Reading the interface of a minibinder against an IclR-type domain protein

The target is an HTH iclR-type domain-containing protein from Pseudomonadota.

Target sequence: MKQTALKPQDLLMAGRVAMATAGDSLTFATLAASLNLSASEAHASVQRGQASGLLVREFGELRANRVALMEFIVHGLKYAFPPVFGPVTTGCPTAGSAPPLAAAFAAADDLRVVWPDKDGTTRGIALCPLYPTVPEAARRDRRLYEVMALIDAIRAGASRERELAHQHLPRYFA

The starting binder has 67 residues, with two helices joined by a loop.

Starting sequence: SDLERLERALRELEESFERFKQYVKEWEEDGEDDEQSERIREYKEEQERLFEQYIEQIEREIERLRQ

The two are predicted to dock like this:
């Protein structure tokens, strides 16, 4: 029997669950819709999150293990799913080029970092998203966008960018 | 020189493209159903197109500078 391993979309799932508030519905259907995953992928992702210790079910309610999730994002993610940079393109800002960090990094000469996106309006250095569904999911959910951008800042950023992202990210986890 | 800069940029871009292809191969193989695999394939095709277009642009500029 093979060990179950985390996949990149499982970080998207764990992050979305970690953001949830009392009004959110955390069914497989709503999670799949929110993250632009198939129902089967959403179900498998939750199971992998539970097996890895990033997600737990308490009294029937799905919750994120915030401590484990932060530990993995800050210390493990860039080694498990290394950043892939591409050409200059048009897209949606991410990492230090997106809220909430963008103001801290408004350098006059630096190109921005973007997820490639034919509907985007920002020119920048391409960073492949953690998983293909991220740009569309982020367009539909501003807080998810900010979380994914902070995760990119930690995964792909230099020391100061990673440090600031580490400081901001826990504020998004309920 | 401009030529050396472009040749280095081309090598770096080709390396990025190889890493991208490995990432996407893993994503495609691990999809849970056909719907998920189709979403991944669409992303792969768009990104491959972008990489190939930029590689061709750099190659054309290198050729121009060598004339």
């Amino acid at each position: 029997m093979k060990q179950t391993a985390l996949k990149p979309q499982d970080l998207l799932m764990a992050g979305r669950v970690a953001m949830a508030t009392a009004g959110d519905s955390l069914t497989f259907a709503t999670l799949a819709a929110s993250l632009n995953l198939s129902a089967s992928e959403a179900h498998a992702s939750v199971q992998r999150g539970q097996a890895s210790g990033l997600l737990v079910r308490e009294f029937g309610e799905l919750r994120a293990n915030r401590v484990a999730l932060m530990e993995f994002i800050v210390h493990g993610l860039k080694y498990a799913f290394p950043p892939v940079f591409g050409p200059v393109t048009t897209g949606c800002p991410t990492a230090g080029s997106a809220p909430p960090l963008a103001a801290a990094f408004a350098a006059a000469d630096d190109l921005r970092v973007v997820w490639p996106d034919k509907d985007g309006t920002t020119r920048g250095i391409a960073l492949c998203p953690l998983y293909p569904t991220v740009p569309e999911a982020a367009r539909r959910d501003r807080r998810l966008y900010e979380v994914m951008a902070l995760i990119d800042a930690i995964r792909a950023g230099a020391s100061r960018e990673r440090e600031l992202a580490h400081q901001h990210l826990p504020r998004y986890f309920a | 020189s401009d030529l050396e800069r472009l040749e280095r940029a081309l090598r770096e871009l080709e390396e990025s493209f190889e890493r991208f292809k490995q990432y996407v191969k893993e994503w495609e193989e691990d999809g849970e159903d056909d719907e998920q695999s189709e979403r991944i394939r669409e992303y792969k095709e768009e990104q491959e197109r972008l990489f190939e277009q930029y590689i061709e642009q750099i190659e054309r500029e290198i050729e121009r500078l060598r004339q």

The site takes in the target's K7 and P8, the stretch from N36 to E41, the residues from F81 to P87, P116, and the segment from C128 to E136. All structures here are models, and every effect on binding is a computed estimate that no experiment has tested. Each trial is compared with the reference, the best design up to that point. Mutations are always in the binder.

1. Is K25Q/Q36R predicted to improve on the reference? No, it is a step backward, and the model cannot place the variant reliably. Binder K25 has no steady contact, but Q36, in the second helix, hydrogen-bonds to target S38 and Y131 and rests against E41. A longer, charged arginine may not fit that polar arrangement, although K25Q could also contribute.

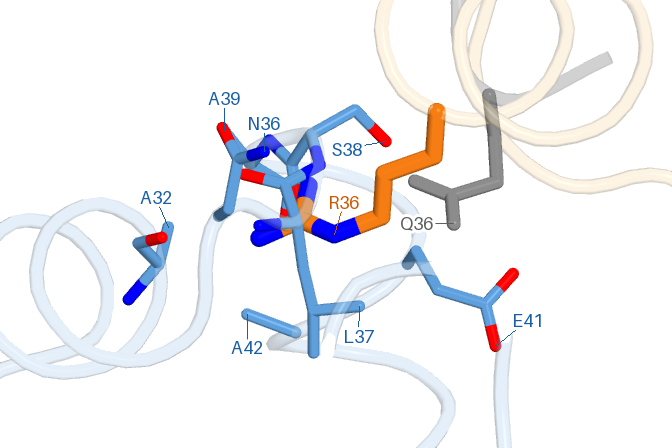
Q36R, with the variant laid onto the earlier pose near target N36, L37, S38 and E41, shows the old side chain in gray, the new one in orange and target residues in blue. Each close-up shows one of several predicted models, with close polar atoms joined by dashes; the text goes by what most predictions agree on, which may be fewer bonds.

2. True or false: Y23G/D33K and the reference are predicted to bind about equally? False; the variant does worse and has no dependable pose. In the reference, Y23 on the first helix lies against target F81 and V84, while loop residue D33 hydrogen-bonds to target S38. Glycine removes that packing surface and tends to loosen helices, and lysine reverses the charge at 33. Either could be responsible.

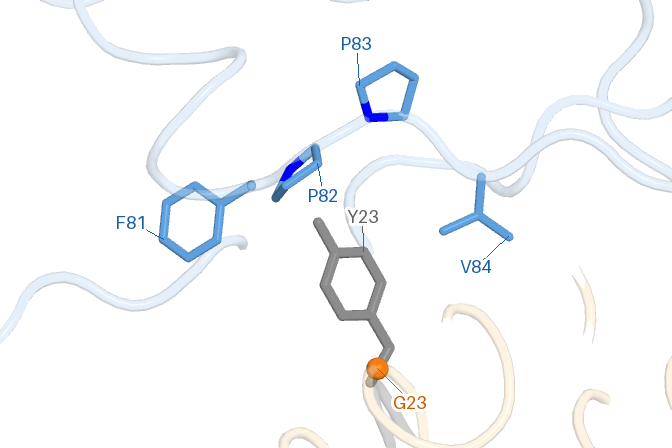
Y23G is shown beside target F81, P82, P83 and V84.

3. Does R19M/Y23F affect predicted binding? It doesn't appear to. M19 reaches target V84, where arginine had no steady contact, and F23 keeps V84 while exchanging F81 for P82. Binder L13 meanwhile loses target P87. The tyrosine hydroxyl seems dispensable on this nonpolar patch.

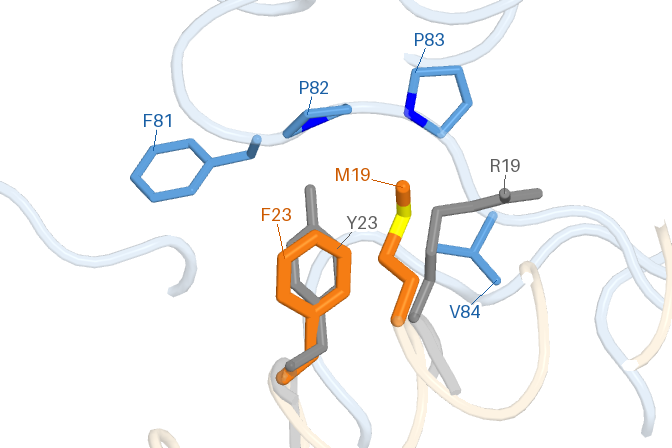
R19M and Y23F are shown with target F81, P82, P83 and V84.

4. Does Q36R/R39F leave predicted binding unchanged? No, it goes down, and no trustworthy pose emerges. Along with the hydrogen bonds of Q36, the variant gives up binder R39, which bonds to the backbone of target N36 and lies against L37. Q36R also appears in trial 1, which casts suspicion on it without isolating it.

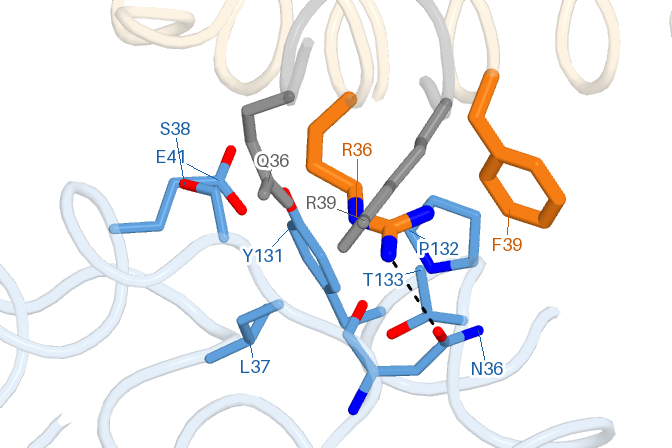
Q36R and R39F are shown among target N36, L37, S38, E41, Y131, P132 and T133.

5. Is S16N/E32V expected to be an improvement? No, it is roughly equal. In the first helix, N16 preserves the serine's hydrogen bond to the backbone of target F85. In the loop, V32 forfeits the glutamate's salt bridges to target K7 and R48 and only grazes E41. Those bridges may be worth little, or their loss may be offset by removing a negative charge beside E41.

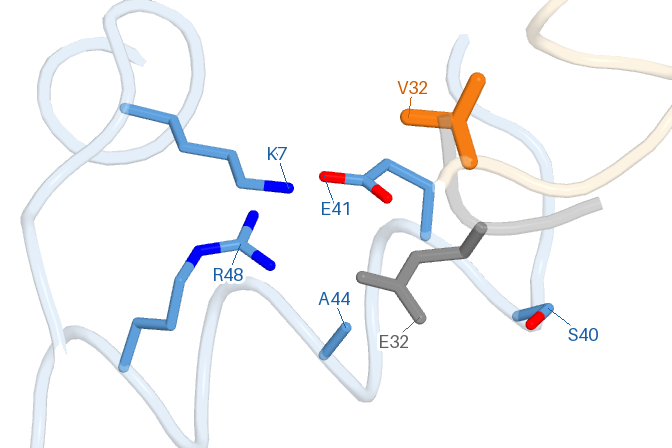
E32V is shown near target K7, S40, E41, A44 and R48.

6. True or false: W27F/R39H should bind about as well as the reference? True, in the models. F27, late in the first helix, retains the tryptophan's contacts with target P8, Y131 and P132, but not L130. H39 loses the backbone bond to target N36 and just brushes N36 and T133. A smaller aromatic ring appears adequate at 27, perhaps helped by binder Y23, which now reaches target C128 and P129.

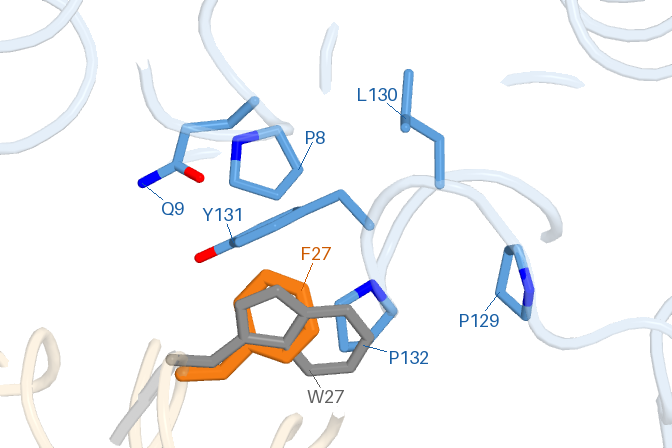
W27F is shown against target P8, L130, Y131 and P132.

7. Does Y23M/E26L change predicted binding? It seems to: binding improves greatly, and the variant becomes the reference. Binder E26 has no steady contact, whereas L26 packs against target P8 and F81. M23 keeps F81 and lets go of V84, which binder R19 picks up. Binder W27 gains target C128 and a hydrogen bond to the L130 backbone. Fuller nonpolar coverage plausibly outweighs the loop's lost contacts with target K7, but neither mutation can claim the gain alone.

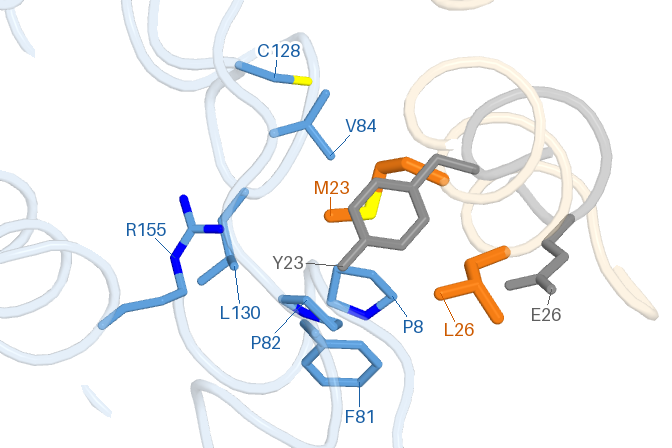
Y23M and E26L are shown with target P8, F81, V84, C128 and L130.

8. Does S16L/D33S leave predicted binding as it is? No, it drops sharply, and the pose becomes uncertain. Leucine cannot make the side-chain hydrogen bond from binder S16 to the target F85 backbone, and its branched bulk may crowd that strand. D33S also changes the loop residue that bonds to target S38, so the cause remains shared or unresolved.

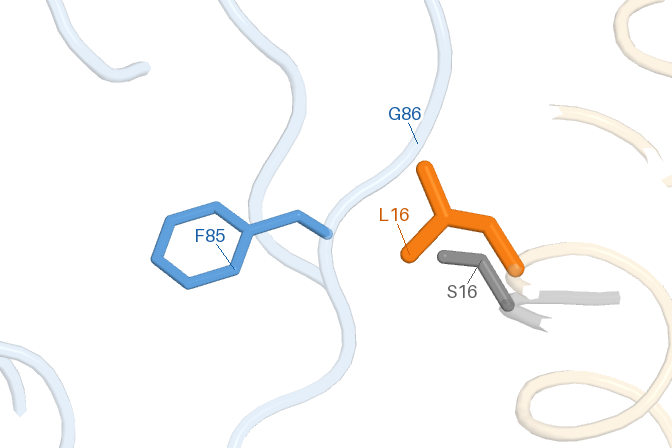
S16L is shown next to target F85 and G86.

9. Is L13I/G31E predicted to be a step forward? Yes, a large one, and both mutations are carried on. In the reference, L13 only skims target P87, while I13 settles against G86 and P87. Branching closer to the backbone may suit this shallow surface. E31 puts a loop charge near the like-charged target E41, which hardly explains a gain. Elsewhere, binder L26 gains a backbone hydrogen bond to target K7, and D33 loses its bond to S38.

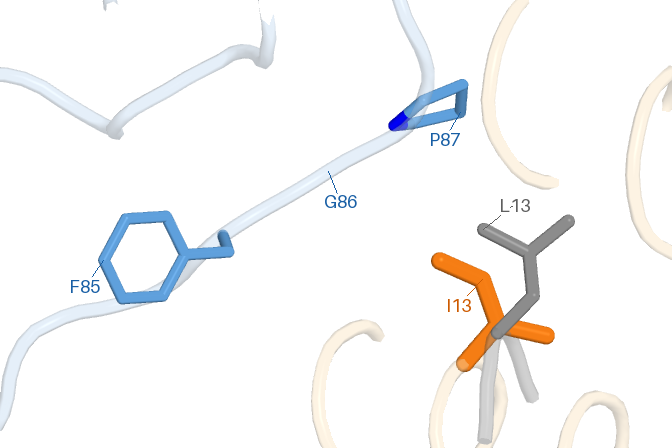
L13I is shown beside target F85, G86 and P87.

10. True or false: R39F/Y54S is predicted to match the reference? True, approximately. F39 trades the arginine's backbone bond to target N36 for packing against P132 and T133. Farther along the second helix, S54 still touches target P87, so a large ring seems unnecessary there. The tolerance of F39 points further toward Q36R in trial 4, although the surrounding binder has since changed.

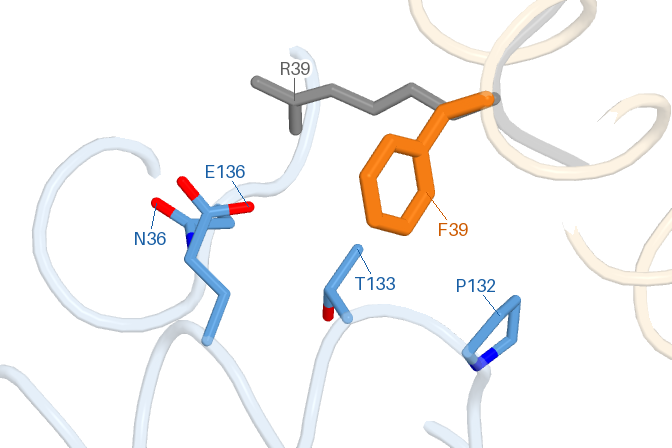
R39F is shown near target N36, P132, T133 and E136.

11. Does R19N/L26I affect modeled binding? It seems to: binding weakens. N19 still touches target V84, and I26 still meets P8 and F81, but the backbone bond from position 26 to target K7 disappears. Binder M23 also moves from P8 to F81. Asparagine and isoleucine favor helices less than the residues they replace, so a subtle change in helix geometry is possible.

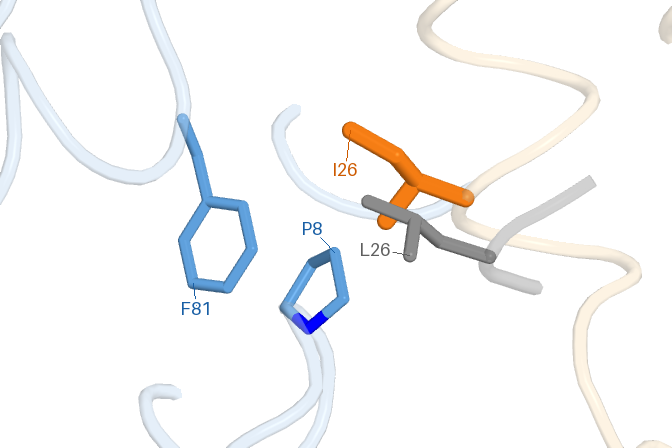
L26I is shown with target P8 and F81.

12. Does L26F/F51E leave expected binding unchanged? No, it falls steeply, and the binder shifts on the target. F26 retains none of the leucine's contacts with target K7, P8 and F81. In the second helix, E51 loses the phenylalanine's packing against target G86 and P87, and binder S16 no longer bonds to F85. The ring may be too bulky at 26, the charge unsuited to the nonpolar surface at 51, or both.

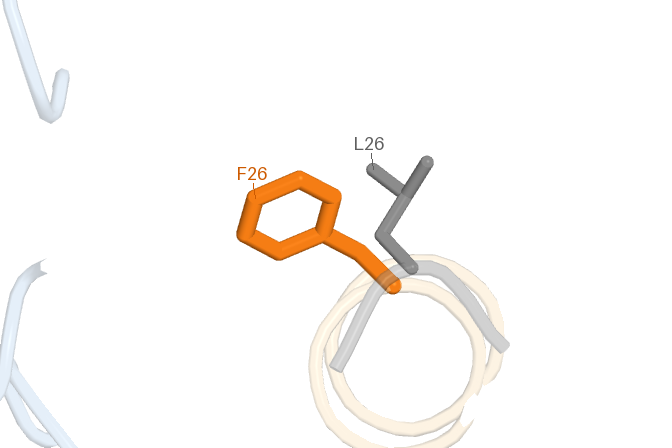
L26F is shown with the old binder laid onto the new pose, with no target residue close enough to draw.

13. Is M23E/Y43W predicted to beat the reference? No, it is a long step backward, with no reliable pose. Reference M23 lies against target P8, and Y43, in the second helix, against P129 and P132. Glutamate brings charge to a nonpolar patch, while tryptophan may overfill the space by the prolines. Their effects cannot be separated.

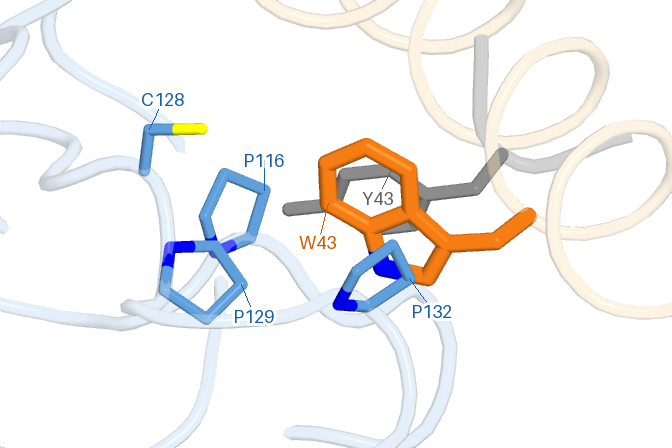
Y43W is shown near target P116, C128, P129 and P132.

14. True or false: R19G/Q36M and the reference are expected to bind about equally? False; the variant binds better and becomes the reference. G19 all but loses target V84. M36 replaces the glutamine's hydrogen bonds to target N36, S38 and Y131 with packing against L37, Y131 and T133. Binder M23 gains target C128, and R39 exchanges its N36 bond for a salt bridge to E136. An uncharged, flexible chain may suit position 36 where arginine does not, though R19G could share the credit.

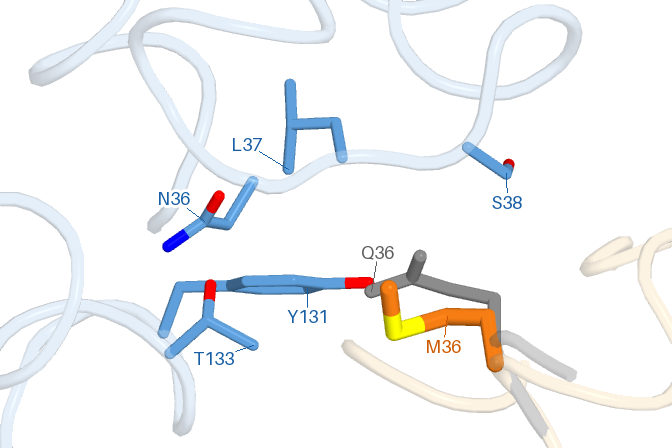
Q36M is shown among target N36, L37, S38, Y131 and T133.

15. Does S16G/Y43F alter predicted binding? It doesn't appear to. G16 gives up the hydrogen bond to target F85, while F43 keeps both P129 and P132. Neither hydroxyl seems essential, so any harm from leucine in trial 8 more likely reflects bulk than the missing bond.

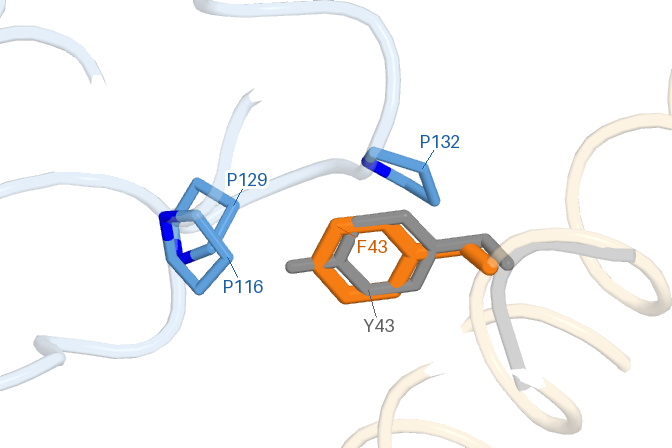
Y43F is shown with target P116, P129 and P132.

16. Does E7Q/Q57E leave predicted binding unchanged? Yes, essentially. Binder positions 7 and 57, one on each helix, make no steady target contact before or after, and the net charge stays the same.

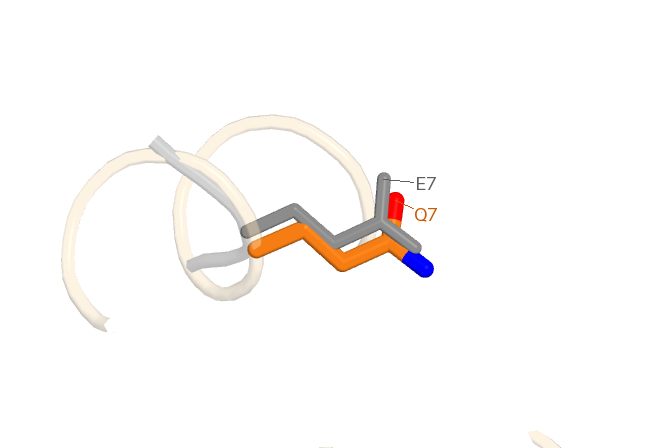
E7Q is shown with no target residue close enough to draw.

The best design is the variant from trial 14, carrying L13I/R19G/Y23M/E26L/G31E/Q36M. It is predicted to bind far better than the start, with a confidently modeled interface.

Final sequence: SDLERLERALREIEESFEGFKQMVKLWEEDEEDDEMSERIREYKEEQERLFEQYIEQIEREIERLRQ

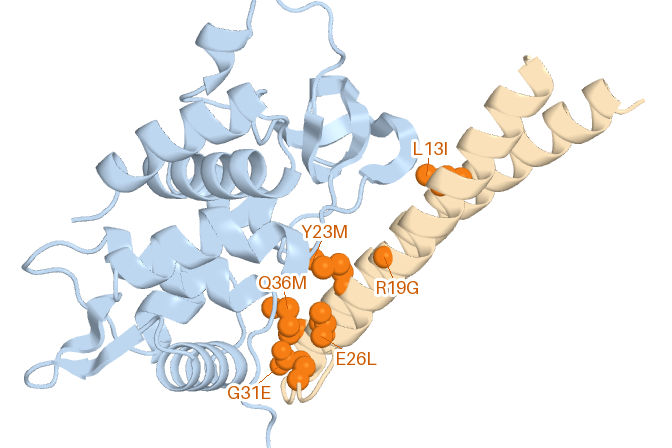
The final complex shows the target in pale blue, the binder in pale orange and side chains that differ from the start as orange spheres.

The predictions favor well-fitted nonpolar contact across this site. Binder I13 and F51 cover target G86 and P87, while F20, M23, L26 and an aromatic at 27 cover P8, F81 and the stretch from C128 to P132. Methionine suits position 36, against target L37, Y131 and T133, and tyrosine or phenylalanine suits 43, against P129 and P132. Position 16 accepts small or polar side chains, and positions 19, 32, 39 and 54 appear more forgiving.

Because the mutations come in pairs, the warnings are tentative. The models argue against arginine at 36, glutamate at 23 or 51, glycine at 23, leucine at 16, tryptophan at 43, and isoleucine or phenylalanine in place of L26. Both replacements of D33 also occur in poorer variants. Overall, this target is predicted to reward snug, uncharged packing more than the preservation of any particular side-chain hydrogen bond or salt bridge.